# Mutating a minibinder against a YtkA-like domain

The target is a YtkA-like domain-containing protein from Gammaproteobacteria.

Target sequence: MHRAYLLILLILSQEALATKALSVTYSSSIEPIAINVMHEWVLTIQSIDGNPITHADIVVEGGMPEHNHGLPTVPKVTKNLGNGRYLLQGIRFHMSGFWEMKITVKIEGDEHVVMFPLEL

Starting binder sequence: QQIGLAVSKGSIPEAELNLRVLESVIEEHRNGRGGEIFQELLQGLTPEERELARRLRRFLQQQSDEDLEQMQRNLRYMLRRMQQ

Predicted starting complex, target first:
Amino acid sequence: MHRAYLLILLILSQEALATKALSVTYSSSIEPIAINVMHEWVLTIQSIDGNPITHADIVVEGGMPEHNHGLPTVPKVTKNLGNGRYLLQGIRFHMSGFWEMKITVKIEGDEHVVMFPLEL
Amino acid sequence: QQIGLAVSKGSIPEAELNLRVLESVIEEHRNGRGGEIFQELLQGLTPEERELARRLRRFLQQQSDEDLEQMQRNLRYMLRRMQQ
Repeated sequence: MHRAYLLILLILSQEALATKALSVTYSSSIEPIAINVMHEWVLTIQSIDGNPITHADIVVEGGMPEHNHGLPTVPKVTKNLGNGRYLLQGIRFHMSGFWEMKITVKIEGDEHVVMFPLEL
Repeated sequence: QQIGLAVSKGSIPEAELNLRVLESVIEEHRNGRGGEIFQELLQGLTPEERELARRLRRFLQQQSDEDLEQMQRNLRYMLRRMQQ
């Protein structure tokens, strides 16, 4: 099994996977994240070589997959802070449970998706 | 603070393949097999492909085991969500 996946890595390297995957880190303005507290995240987006991604369009969708709920708010990236950092405002988790924050990073027409599960 | 890998969506089969390969590469790296296996693969690659593989290896070598584990959990989560 694992060795077969390494052959697949070879194929994906040819398709520039290393240049198409992006590192995404978030840092919350509150720690721990508390229910019903409006807050913000700073997203840091880099190539795997550590180069900041400074010109991305970012769409964020939050929800509770088990309850088919969205966020009570509409989080948006409101500022490009430079050096691959983006201010995501308007986050409020109104219920405890399993949440998913889906972040789509669009660069020159290519979409990159990451999903962050949260237990709150 | 949490870290994940945002992976190119492309077509759905391509996205799923990308996630599976990244998860497997991280697993092999964490188990100490990353260097040995990369050396075997490099022999069959073009110079451009070898450079891409080295960039990925260097990235993984720079991560703490805690961050690698978090990336793996995130990739596995995304794989499960794609299959729903």

All structures and outcomes here are computed predictions, untested by experiment.

## Step 1: I3R

I3, in the binder's strand, grazes target S23, V24, T25 and F116. With arginine in its place, predicted affinity holds steady, and the starting design stays.

R3 lies against target T25, while binder L22 and L52 pick up target A18 and T19. The position seems to tolerate a long, charged side chain without profiting from it.

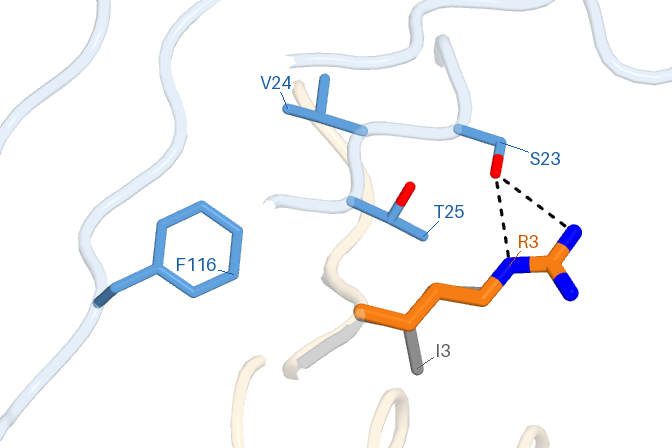
I3R beside target S23, V24, T25 and F116, with the old side chain gray, the new one orange and target residues blue. Only one of the repeated predictions is pictured each time, with dashes for its possible hydrogen bonds; a bond that most other predictions lack is treated as absent in the text.

## Step 2: V25M

Binder V25, in the first helix, makes no consistent contact with the target. Predicted affinity rises with methionine, and V25M is carried forward.

M25 makes no lasting contact either, and binder R55 stops resting against target D49. The contacts do not explain the gain, though methionine suits helices better than valine does and may steady the fold.

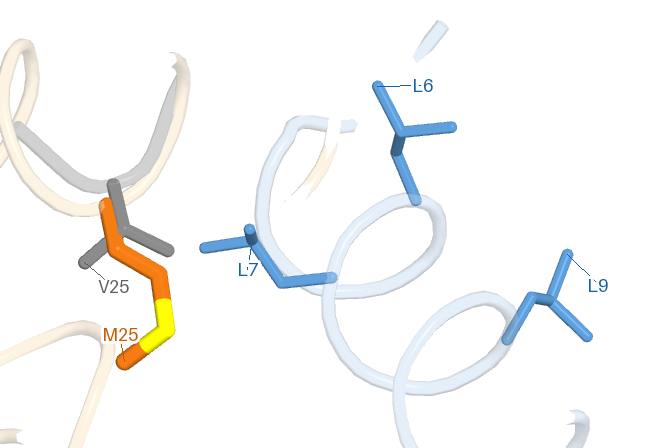
V25M with target L6, L7 and L9.

## Step 3: L5I

L5, in the binder's strand, lightly brushes target L22, S23, V113 and V114. The isoleucine variant is less likely to bind, by the model, than the best design so far, so leucine stays.

I5 meets target A21, and binder A6 and R81 gain contact with target V113 and E100. The added contacts bring no benefit, perhaps because a side chain that branches next to the backbone fits this spot less well.

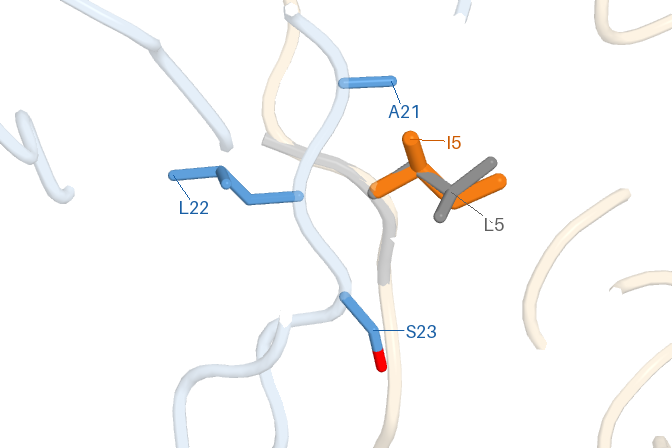
L5I near target A21, L22 and S23.

## Step 4: L5E/V7I

Binder L5 skims a largely nonpolar patch, and V7, in the following loop, forms a backbone hydrogen bond with target V113. Mutating both makes predicted affinity fall steeply, and the pair is dropped.

The model cannot place this variant reliably, so there are no new contacts to read. A charge near target L22, V113 and V114 could be costly, but its effect cannot be separated from that of V7I.

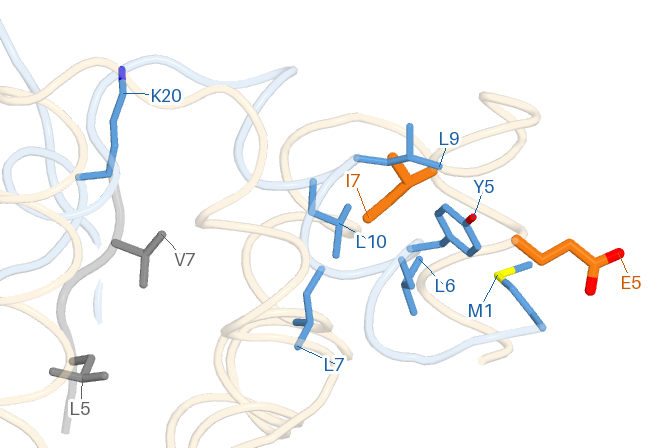
L5E/V7I overlaid on the earlier design's pose, with target M1, Y5, L6, L7, L9, L10 and K20.

## Step 5: Q2T

Binder Q2 hydrogen-bonds backbone to backbone with target Y26 and lies against Y26 and F116. Threonine lowers predicted affinity and is not kept.

T2 retains the same bond and the same partners, so the cause is unclear. The longer glutamine may cover the aromatic rings more fully.

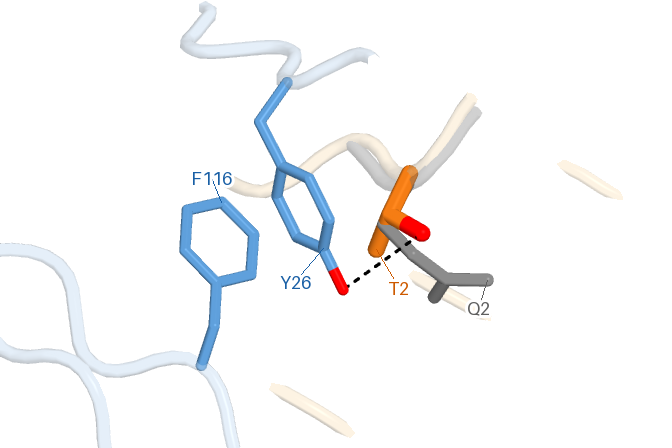
Q2T beside target Y26 and F116.

## Step 6: S8R

S8, in the binder's loop, touches target K20 and shares a backbone hydrogen bond with it. With arginine here, the design is more likely to bind, by the model, and becomes the best design so far.

R8 gives up that bond and reaches target D110 to form a salt bridge. In this pose, the attraction plausibly outweighs the repulsion from nearby K20.

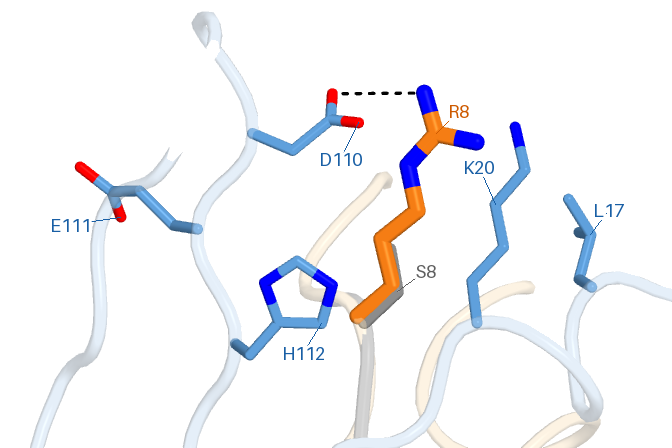
S8R among target L17, K20, D110, E111 and H112.

## Step 7: R8K/L17Y

Binder R8 pairs with target D110, while binder L17, in the first helix, has no regular target partner. Predicted affinity falls sharply for the double mutant, which is set aside.

K8 keeps the salt bridge and restores the backbone bond to target K20. Y17 touches target L9 and L10 and hydrogen-bonds to the L10 backbone, while binder Q1 loses target T25. Either mutation could be responsible, and the new bonds do not account for the loss.

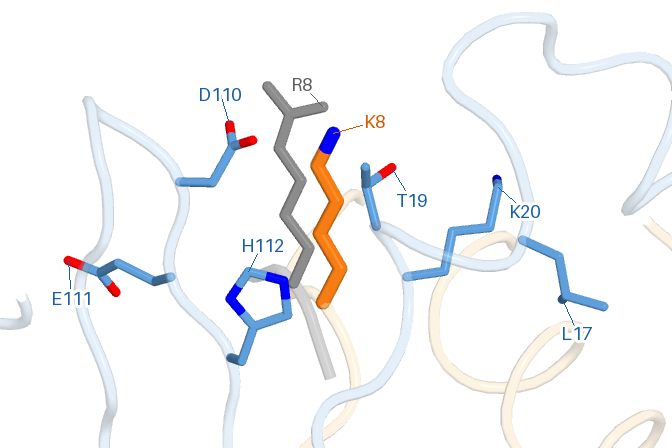
R8K with target L17, T19, K20, D110, E111 and H112.

## Step 8: L17E/E49R

Binder L17 is largely out of contact, and E49, in the third helix, just reaches target L12. The pair leaves predicted affinity about level and is not adopted.

E17 grazes target Q14, and R49 rests on target E15 without a salt bridge. Binder R8 and R55 also gain target L17 and I48. The mutated sites may be too peripheral to matter much, or their effects may cancel.

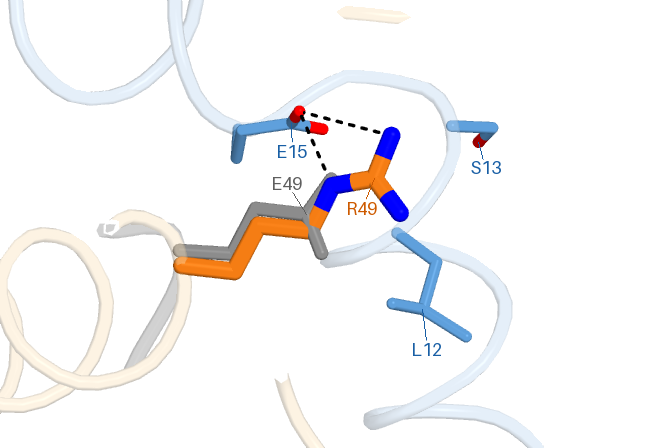
E49R near target L12, S13 and E15.

## Step 9: L56M/N74D

Binder L56, in the third helix, touches target A18, and N74, in the fourth, hydrogen-bonds to the backbone of target M115. By the model, the mutant is far less likely to bind, so both original residues stay.

M56 contacts target I48. D74 sits against target P117 without the M115 bond, and binder Y77 loses P117. Asparagine can donate a hydrogen bond to a backbone carbonyl and aspartate normally cannot, which could explain the loss, although L56M may contribute.

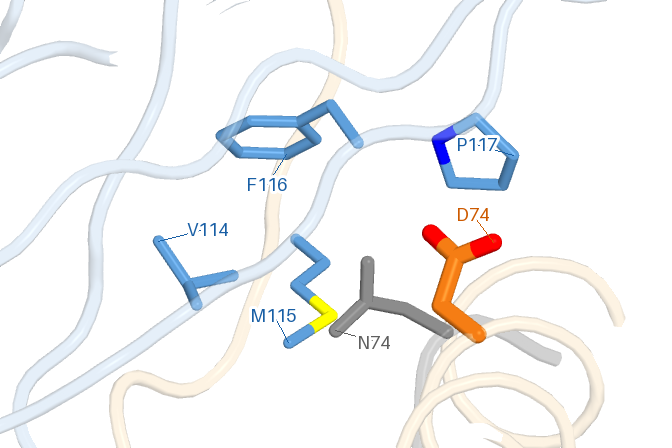
N74D beside target V114, M115, F116 and P117.

## Step 10: L5I

This mutation returns in a binder that now carries R8, with L5 still skirting target L22, S23, V113 and V114. Predicted affinity falls a long way, and leucine is retained.

I5 makes only glancing contact with target A21, L22, I48, V113 and V114, and binder Q1 loses target S27. A loss in both backgrounds suggests that shape matters here, since leucine and isoleucine are alike in size and hydrophobicity.

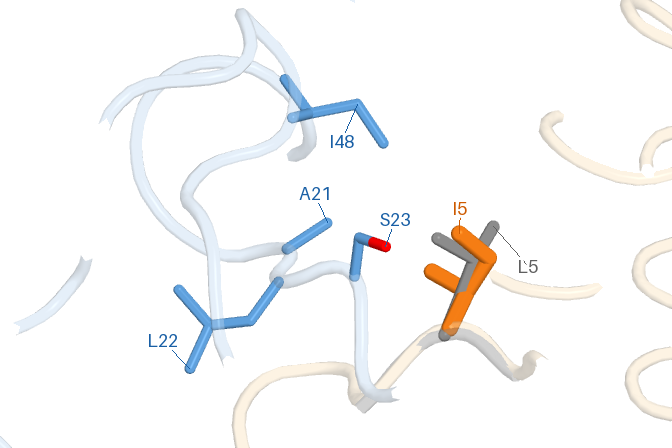
L5I with target A21, L22, S23 and I48.

## Step 11: L17P

Binder L17 has no persistent contact to give up. Proline makes the design less likely to bind, by the model, and is discarded.

P17 also lacks a target partner, and binder Q1 loses target S27. Proline has no backbone amide hydrogen to offer a helix, so the harm probably comes through the binder's own fold.

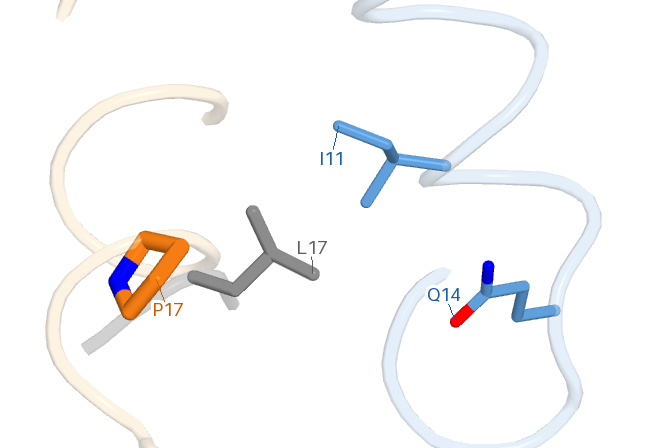
L17P with target I11 and Q14.

## Step 12: A6Y/L22Y

Binder A6 forms a backbone hydrogen bond with target L22 and touches H112 and V114. Binder L22, in the first helix, contacts target A18. With tyrosine at both sites, predicted affinity falls, and neither is kept.

Y6 preserves the backbone bond and spreads across target L22, V24, I103, V105, H112, V113 and V114, while Y22 loses touch with the target. The binder repositions: its Q2 gains hydrogen bonds, but Q1 leaves target T25 and S27, and R8 no longer rests on D110. The bulk may cost more elsewhere than it earns locally, though neither tyrosine can be singled out.

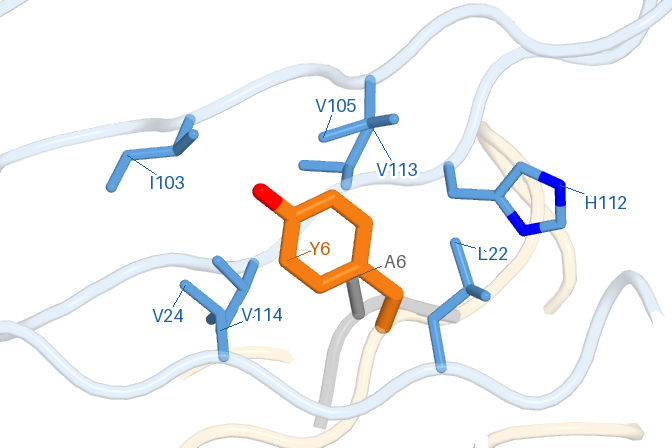
A6Y against target L22, V24, I103, V105, H112, V113 and V114.

## Step 13: G4A/N18Y

G4, in the binder's strand, hydrogen-bonds to the backbone of target V24, and N18, in the first helix, brushes target L17. Predicted affinity rises greatly, and both mutations join the best design so far.

A4 keeps the backbone bond and sets its methyl group against target F116, while Y18 only grazes target A21. The binder settles differently, with R8 trading its D110 salt bridge for contact with target H112, R55 gaining I48 and A6 losing V114. Filling a small hydrophobic gap and stiffening the strand would be a reasonable explanation, but the credit belongs to the pair.

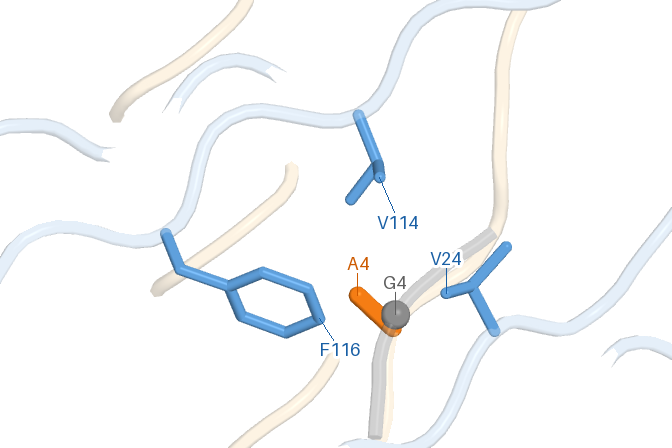
G4A beside target V24, V114 and F116.

## Step 14: R8S/E69R

Binder R8 now leans on target H112, and E69, in the fourth helix, has no stable target contact. The variant is about as likely to bind as before, by the model, and is not taken up.

S8 faintly touches target K20, E111 and H112, and R69 finds no partner. Arginine at position 8 seems to matter less once the D110 salt bridge is gone, unless E69R masks a loss.

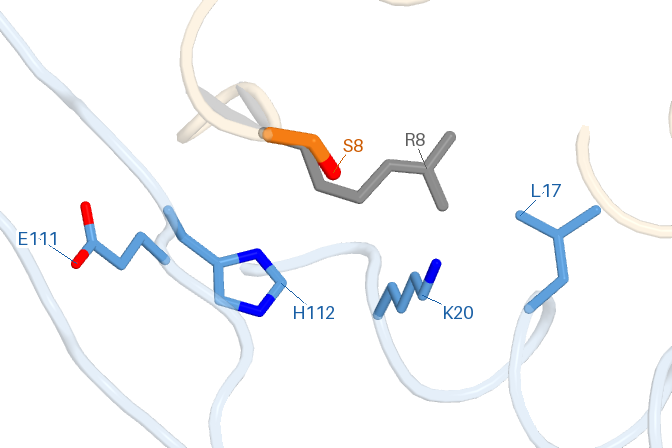
R8S near target L17, K20, E111 and H112.

## Step 15: R81K

R81, in the binder's fourth helix, forms a salt bridge with target E100 and lies along M115. Lysine leaves predicted affinity essentially unchanged, so arginine stays.

K81 reproduces both interactions, suggesting that a positive charge on a long side chain is enough.

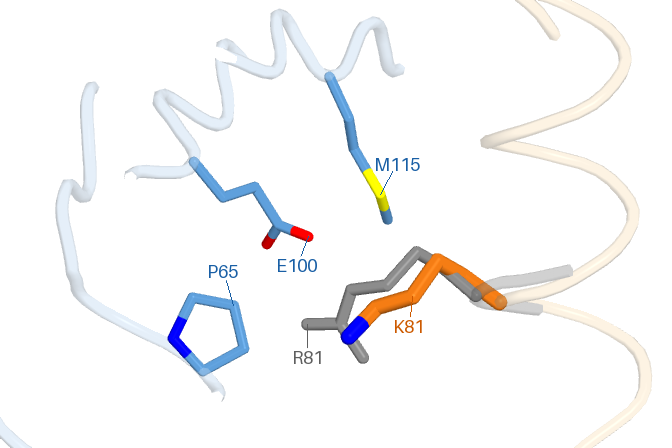
R81K with target P65, E100 and M115.

## Step 16: R55K

R55, in the binder's third helix, forms a salt bridge with target D49, touches I48 and hydrogen-bonds to the A18 backbone. Predicted affinity hardly moves with lysine, and the best design so far stands.

K55 keeps D49 and I48 but loses the A18 bond, while binder Y18 closes on target A21. That hydrogen bond appears dispensable.

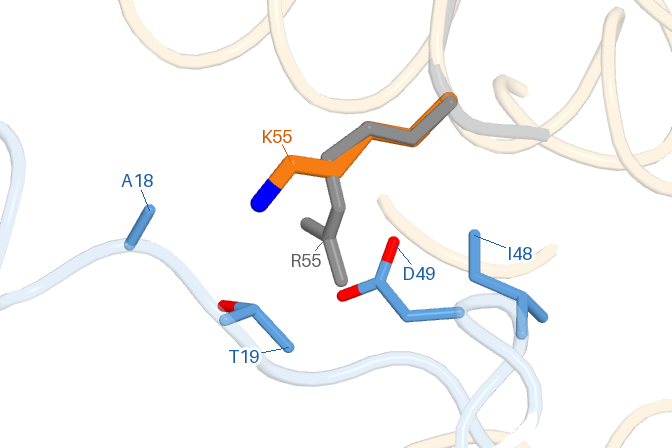
R55K among target A18, T19, I48 and D49.

## Step 17: F59I/Y77R

Binder F59, in the third helix, covers target S23 and I48. Y77, in the fourth, contacts target F98, E100, M115 and P117 and hydrogen-bonds to E100. Replacing both leaves the design much less likely to bind, by the model, and they are retained.

I59 reaches only I48. R77 keeps F98 and M115 and forms a salt bridge with E100, but loses P117, and binder M78 loses target V114. The new charge pair apparently cannot replace broad aromatic packing, though the loss cannot be assigned to either site alone.

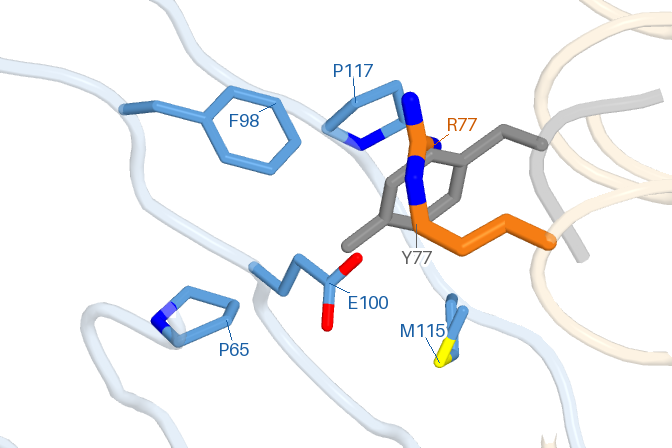
Y77R with target P65, F98, E100, M115 and P117.

## The resulting design

The best design overall comes from step 13 and carries G4A/S8R/N18Y/V25M. Its predicted affinity is far above that of the starting binder, and its interface is modelled with confidence.

Final binder sequence: QQIALAVRKGSIPEAELYLRVLESMIEEHRNGRGGEIFQELLQGLTPEERELARRLRRFLQQQSDEDLEQMQRNLRYMLRRMQQ

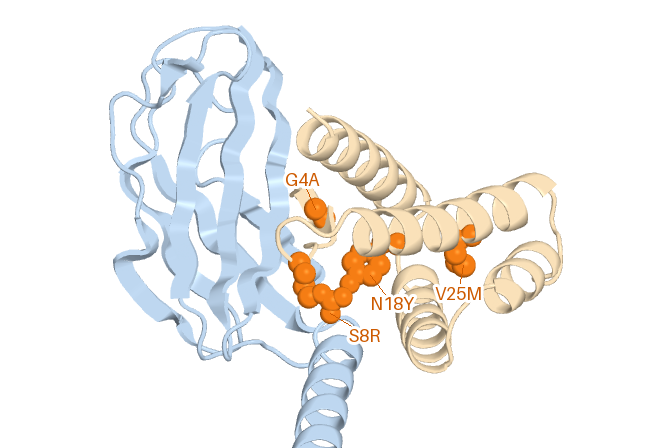
The whole final complex, with the target pale blue, the binder pale orange and the side chains that differ from the start as orange spheres.

## What this target wants from a binder

The predictions favor an extended segment whose backbone pairs with the target: binder positions 2, 4 and 6 with Y26, V24 and L22, and positions 7 and 9 with V113 and E111. Along it, they prefer glutamine at 2, leucine at 5 and, as part of a paired change, alanine at 4 against target F116.

On the binder's helices, they favor keeping aromatic F59 over target I48 and Y77 over F98, M115 and P117, with nonpolar L56 and M78 alongside and N74 bonded to the M115 backbone. Arginine or lysine serves at 55 and 81, opposite target D49 and E100. Binder K9 pairs with target E111 but is never varied, and the value of R8 seems to depend on the pose.

The predictions disfavor isoleucine at 5, threonine at 2 and proline at 17 in the first helix. They also disfavor the combinations that put glutamate at 5, tyrosine at 6 or 17, or aspartate at 74, or that remove both aromatic rings at 59 and 77.